The starting design is a 74-residue helical minibinder that lays its first and third helices against a TlpA family protein disulfide reductase from Chryseobacterium. The binding labels below describe the quality of predicted interfaces, and neither they nor the structures have been checked by experiment.

Target sequence: MGTHFPIENYKNSEGKNFNSNDLKGKISFINFWSTHCEPCLEELPYLNKLKELSGETINFIAITYDSKEKVDQFLTKKPFNFQHITDSGQELKSYFTLLRNPMTFIVDKNGNIQEITGTIEETKFEILQKIVKESF

Starting design: SNEAERLVEEVYDFAEDAQLAILLGRPDEAQANLNQAKLKLRQLIRANRSGKYRKDVDMFRSAIEQLAKRLAAQ

Co-folded model of the target and the binder:
């Protein structure tokens, strides 16, 4: 069990499973969301700003149950420039007693979960902004 | 109303922190957060007079019970 984030359960855009070591070396923000989730939409500006501030030093990944088609349609209207994993995330229920939309996992350079947070609002954004700046 | 909505978020926050503490093998921290989640849930039940958050309350009762069992099993 442990604190390992199970990235190897998911497929990248090429249809190939991630390796369990693919997150090592960078901090990762892994966002669990859906296209029909009002708090998810409300936090998008904060998520996009965190990515903008990080440059290439942090992995930004979004996981959703929604289909690729729904996500592609959503992205034509709203910027959310993360690496998107679609048709996924049901298996996280076996790891977490509480799993909600939105939920963000902050994964350290060893691939282990260090923080889990719900909807990112201004106070949480300020805290997360420090993590991003310290990763430089 | 606004009080109940705020309390829903507080129960989530404490329960999520307890869940993380359990995952990290920090039982004292887990128990402290679980106790706060229980307190906030009791406050939510009193503030939820309209019944708007009944499903949230039911889910929280179950989740807190499961987290307590996981903690006790460590």
């Amino acid at each position: 069990m442990g604190t390992h984030f199970p990235i190897e359960n998911y497929k990248n855009s090429e249809g190939k499973n991630f390796n369990s070591n693919d997150l090592k070396g960078k901090i990762s923000f892994i966002n669990f969301w859906s296209t029909h989730c009002e708090p998810c939409l409300e936090e998008l500006p904060y998520l996009n700003k965190l990515k903008e501030l990080s440059g290439e030093t942090i992995n930004f990944i979004a996981i959703t149950y929604d289909s690729k088609e729904k996500v592609d349609q959503f992205l034509t209207k709203k910027p959310f420039n993360f690496q998107h994993i679609t048709d996924s995330g049901q298996e996280l229920k076996s790891y977490f007693t509480l799993l909600r939309n939105p939920m963000t996992f902050i994964v350290d350079k060893n691939g282990n979960i260090q923080e889990i947070t719900g909807t990112i609002e201004e106070t949480k954004f300020e805290i997360l902004q420090k993590i991003v700046k310290e990763s430089f | 109303s606004n009080e109940a909505e705020r309390l829903v978020e507080e129960v989530y926050d404490f329960a999520e922190d307890a869940q993380l503490a359990i995952l990290l093998g920090r039982p004292d921290e887990a128990q402290a957060n679980l106790n706060q989640a229980k307190l906030k849930l009791r406050q939510l039940i009193r503030a939820n007079r309209s019944g708007k958050y009944r499903k949230d309350v039911d889910m929280f009762r179950s989740a807190i019970e499961q987290l307590a069992k996981r903690l006790a099993a460590q």

On binder helix 1, E9, D13 and E16 form salt bridges with target R100, and Y12 packs against it. Further along, Q19 hydrogen-bonds to the backbone of target T97 and L98, while L20, L23 and L24 cover the strand around target I113 to I116 and nearby target T3. Helix 3 meets target T97 and L98 through A63, Q66, L67 and R70. Residues not marked as the target's belong to the binder, and each trial modifies the incumbent, the best design so far.

Trial 1 combines Y12L, Q19V and Q66T. Y12 lies against target R100, Q19 bonds to the backbone of target T97 and L98, and Q66 rests on target T97. The variant is a poorer predicted binder, with no reliable pose. Valine cannot make the side-chain hydrogen bonds of glutamine, which may contribute, though the changes cannot be separated.

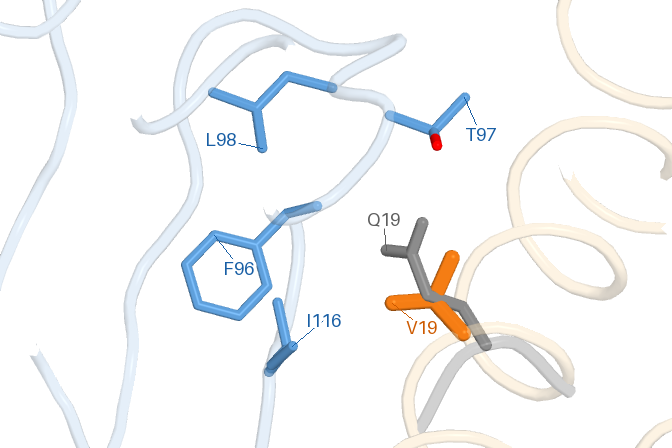
Q19V near target F96, T97, L98 and I116, with the old side chain gray, the new one orange and the target's residues blue. In every panel, a dashed line is a polar contact in that particular model; some don't hold up in repeat predictions, and the text doesn't count them.

Trial 2 makes Y12L, E16K, L23A and L67M. Y12 and E16 engage target R100, L23 touches target T3 and I113, and L67 touches target T97. The result is a predicted loss, and the binder cannot be placed with confidence. Lysine would set a positive charge beside the target arginine, and alanine removes nonpolar bulk; either could be costly.

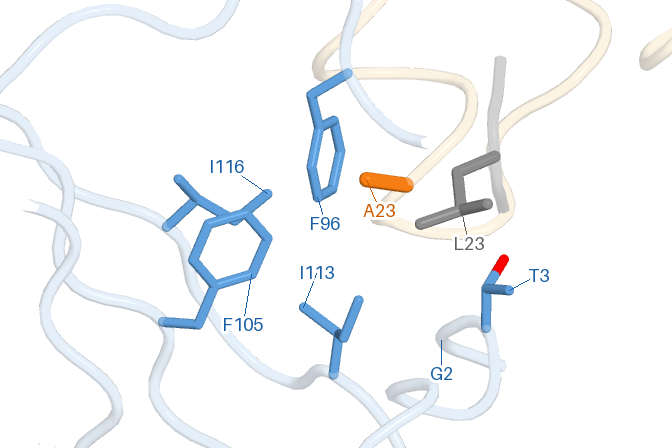
L23A near target T3, F96, F105, I113 and I116.

Trial 3 introduces D13N, D17N, D28R and M59E. D13 pairs with target R100 and K124, M59 grazes target L98, and the other two make no lasting contact. This design is expected to be a weaker binder. No dependable pose emerges, perhaps because neutralizing D13 removes its salt bridges.

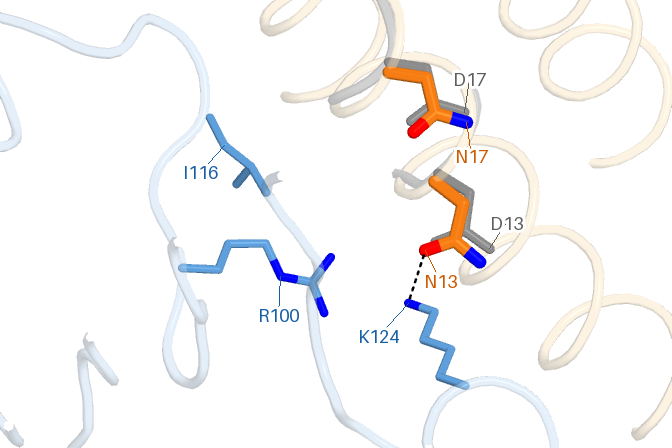
D13N and D17N near target R100, I116 and K124.

Trial 4 brings E16W, L20R and L67S. E16 contacts target R100 and M103, L20 lies on target E115 and I116, and L67 on target T97. A large predicted gain follows, making this design the incumbent. W16 spreads over target F96, R100, M103, I116 and T117. R20 pairs with target E115 and bonds to the backbone of target I116, while S67 has no steady partner. The unchanged L23 gains backbone hydrogen bonds with target T3 and packing on target Y95. Broader nonpolar cover and new polar bonds plausibly outweigh the lost salt bridges of E9 and E16, but no single change can be credited.

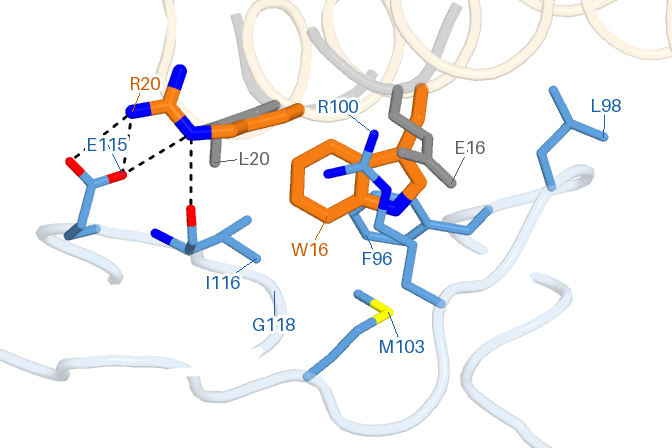
E16W and L20R near target F96, R100, M103, E115 and I116.

Trial 5 applies N2P, W16E, R20N and M59F. N2 is off the interface, W16 covers the patch around target M103, R20 pairs with target E115, and M59 touches target L98. The variant is a better predicted binder, and all four changes carry forward. E16 recovers its salt bridge with target R100, N20 rests on target I116, F59 stays on target L98, and P2 remains out of contact. S67 also gains a hydrogen bond to target T97. The restored charge pair may help, and proline often suits the start of a helix, but their shares are unknown.

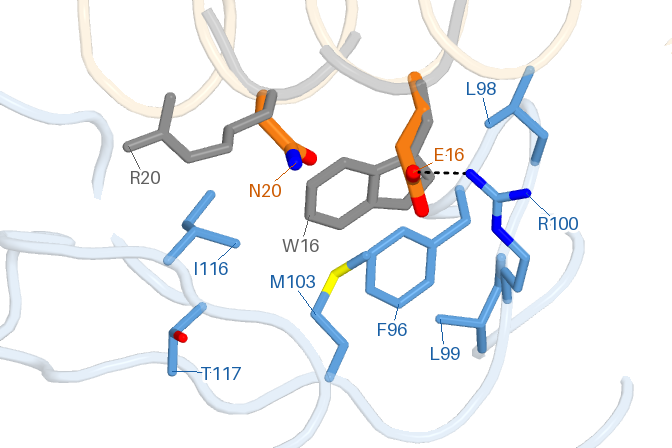
W16E and R20N near target L98, R100, M103 and I116.

Trial 6 tests A15S, Q19M, L23R and L24V. A15 brushes target L98, and Q19 bonds to target T97 and L98. L23 sits among target T3, Y95, F105 and I116, and L24 lies along target I113 to I116. The outcome is a large predicted loss. The binder shifts, with R23 reaching target E115, I127 and I131, and V24 meeting target I127. Putting a charge in a largely nonpolar site while removing the bonds of Q19 probably undermines the earlier pose.

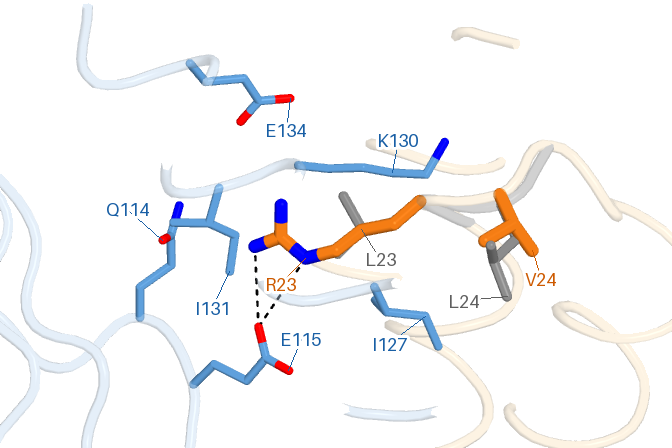
L23R and L24V near target E115, I127 and I131.

Trial 7 makes only Q19K, replacing the amide that bonds to target T97 and the backbone of target L98. The variant is expected to be a much weaker binder, and it has no trustworthy pose. Glutamine can both donate and accept hydrogen bonds, whereas lysine only donates and carries a charge that is costly to bury. The target loop therefore seems to need the neutral amide.

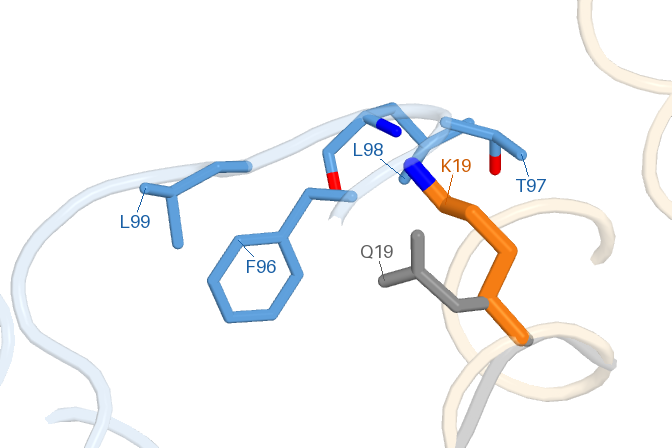
Q19K beside target F96, T97, L98 and L99.

Trial 8 combines D13G, N20F, A63L and R70A. D13 pairs with target R100, N20 touches target I116, A63 skims target T97 and L98, and R70 bonds to the backbone of target S94 and Y95. This is a far poorer predicted binder. In its altered pose, F20 lies on target T117, K124, I127 and L128, L63 meets target I116, and G13 and A70 have no stable contacts. Lost polar anchors, a helix-weakening glycine and added bulk could all contribute.

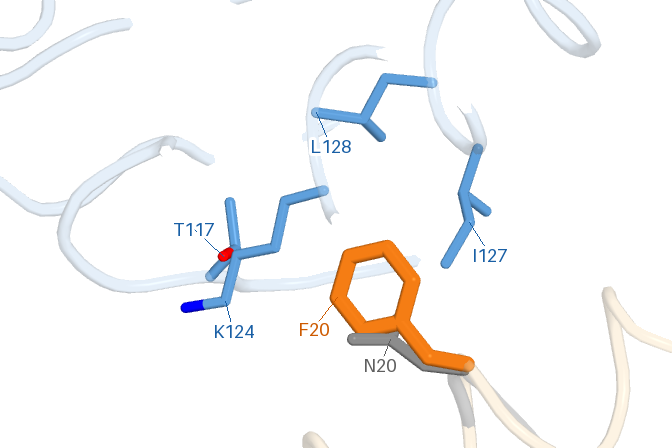
N20F near target T117, K124, I127 and L128.

Trial 9 makes Y12F, Q19R, N20F and F59L. Y12 lies on target L98 and R100, Q19 holds the backbone of target T97 and L98, N20 touches target I116, and F59 touches target L98. The predicted loss is large. The binder moves again: F12 extends to target M103, I116 and T117, R19 pairs with target E115, F20 lies near target I127, and L59 meets target F96 and I116. These contacts apparently cannot replace the hold of Q19 on the loop, although the other changes may share the cost.

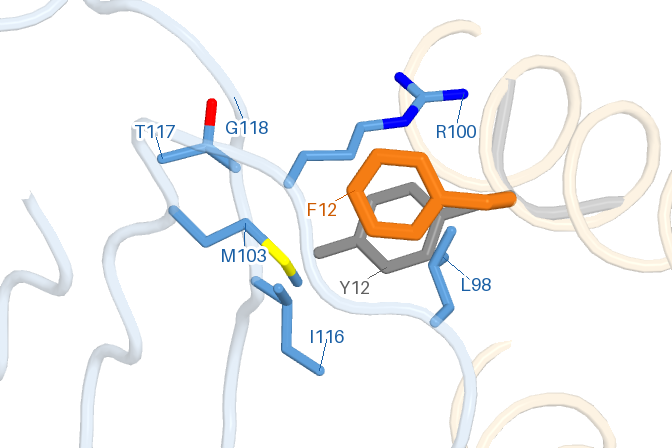
Y12F near target L98, R100, M103, I116 and T117.

Trial 10 introduces Y12R, E16Q and Q19F. Y12 and E16 both contact target L98 and R100, and Q19 bonds to the adjoining target backbone. The design is expected to be a weaker binder. R12 sits close to the like charge of target R100, Q16 trades the salt bridge for bonds to the target backbone, and F19 packs on target F96 without hydrogen bonding. Repulsion and lost polar pairing are likely causes.

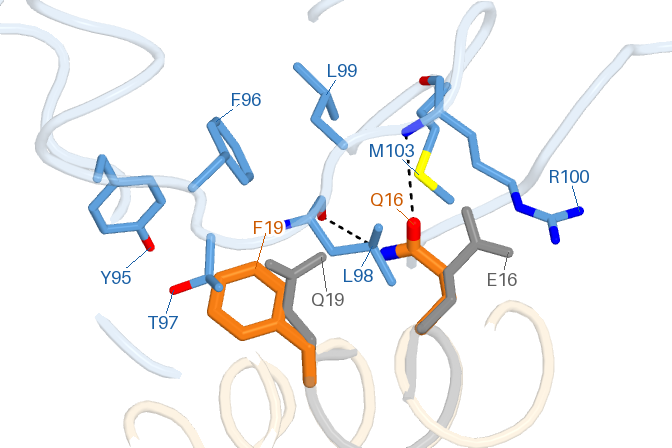
E16Q and Q19F near target F96, T97, L98, R100 and M103.

Trial 11 brings E16Y, L24H and G25Y. E16 pairs with target R100, L24 covers target I113 to I116, and G25, in the loop after helix 1, just reaches target M1 and G2. A much poorer predicted binder results, with its placement unresolved. Histidine may suit the strand less well than leucine, and tyrosine may crowd the turn, but without a pose these remain guesses.

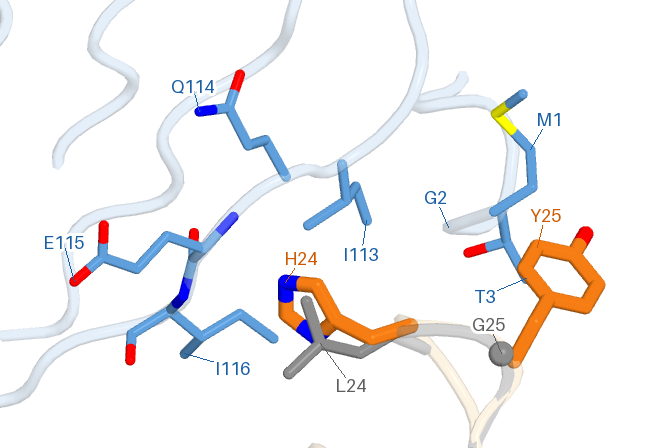
L24H and G25Y near target M1, G2, T3 and I113 to I116.

Trial 12 is Y12Q alone, removing the ring that lies on target L98 and R100. The change brings a predicted loss. Q12 still touches target R100 and bonds to the backbone of target L99, but it no longer covers target L98, and Q19 loses some of its hydrogen bonding. The broad ring probably both packs against the loop and keeps Q19 aligned with it.

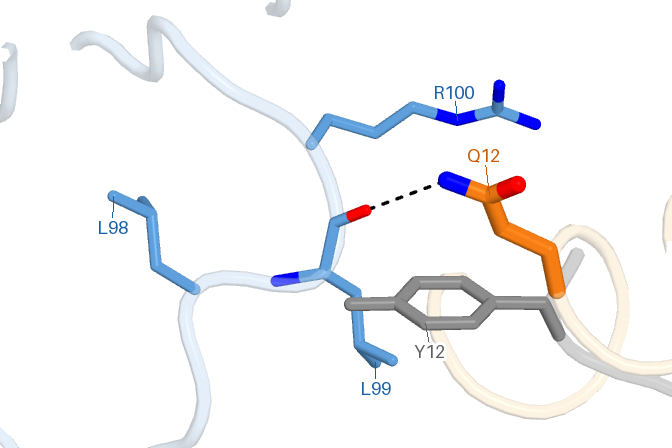
Y12Q beside target L98, L99 and R100.

Trial 13 makes E16M, at the acid that touches target L98 and pairs with target R100. The variant is a poorer predicted binder. M16 packs on target L98 and M103, and Q19 and A63 add packing on target L98. In this setting the salt bridge appears to be worth more than the extra nonpolar contact.

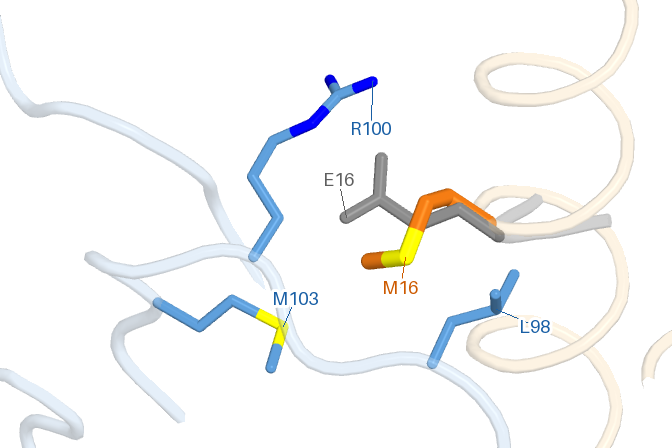
E16M beside target L98, R100 and M103.

Trial 14 makes S67L on helix 3, where the serine hydrogen-bonds to target T97. This design is expected to be a stronger binder and becomes the incumbent. L67 packs on target T97, Y12 gains a bond to the backbone of target R100, and E16 and Q19 settle onto target M103 and L98, respectively. Leucine likely fills the space better, and it favors a helix more than serine does.

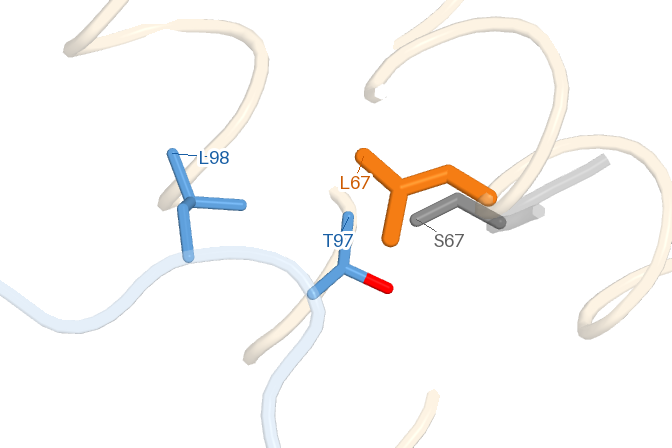
S67L beside target T97 and L98.

Trial 15 combines E9K, A15F, E16L and L23E. E9 and E16 pair with target R100, A15 touches target L98, and L23 lies against target Y95, F105 and I116. The changes give a large predicted loss. The binder is repositioned, with K9 against target L98 and R100, and F15 and L16 on target I116. E23 pairs with target K124 but lies near the like charge of target E115. Stripping acids from around the arginine while charging a nonpolar anchor plausibly explains the shift.

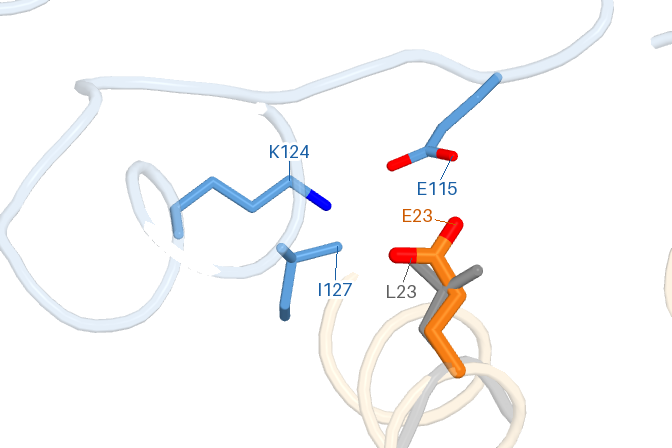
L23E near target E115, K124 and I127.

Trial 16 makes R70L, replacing a side chain that bonds to target T97 and the backbone of target Y95. Predicted binding is essentially unchanged, and the incumbent stays. L70 only grazes target T97, so the arginine's hydrogen bonds seem to add little, perhaps because water competes for them at the rim of the interface.

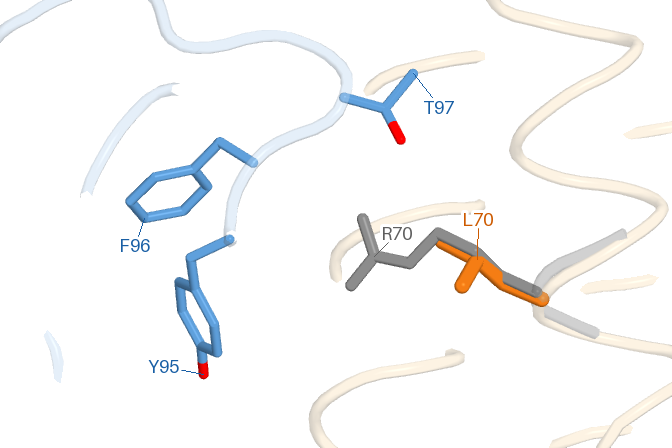
R70L beside target Y95, F96 and T97.

The best design overall comes from trial 14. It is a far better predicted binder than the start, and its interface is modelled with confidence. Because positions 16 and 67 return to their original residues, it differs only by N2P, L20N and M59F, none of which is tested alone.

Final design: SPEAERLVEEVYDFAEDAQNAILLGRPDEAQANLNQAKLKLRQLIRANRSGKYRKDVDFFRSAIEQLAKRLAAQ

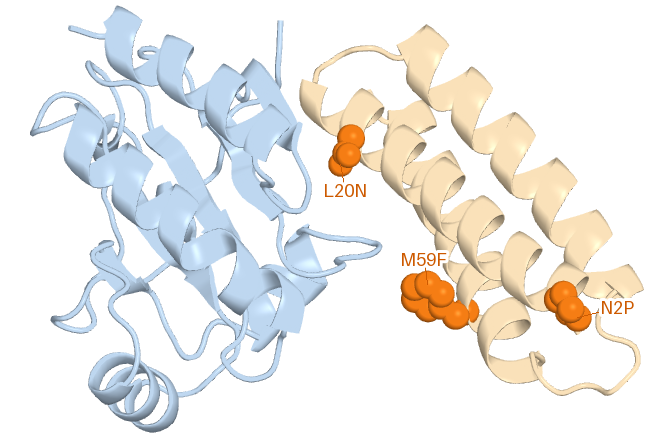
The whole final complex, with the target pale blue, the binder pale orange and the side chains that differ from the start as orange spheres.

The predictions favor a binder that grips the target loop from T97 to R100. Single changes support glutamine at position 19 for its backbone bonds, tyrosine at 12 over target L98 and R100, glutamate at 16 against target R100, and leucine at 67 on target T97. Tryptophan at 16 also appears in a predicted gain, so the acid is not the only option. Combined changes suggest, less firmly, keeping acids at 9 and 13, leucine at 23 against target Y95, F105 and I116, and leucine at 24 along the target strand. Asparagine and arginine at 20 both occur in improved designs, and position 70 tolerates leucine. The predictions argue against replacing Q19, bringing positive charge near target R100, charging position 23, or placing phenylalanine at 20, although only the first of these is tested in isolation.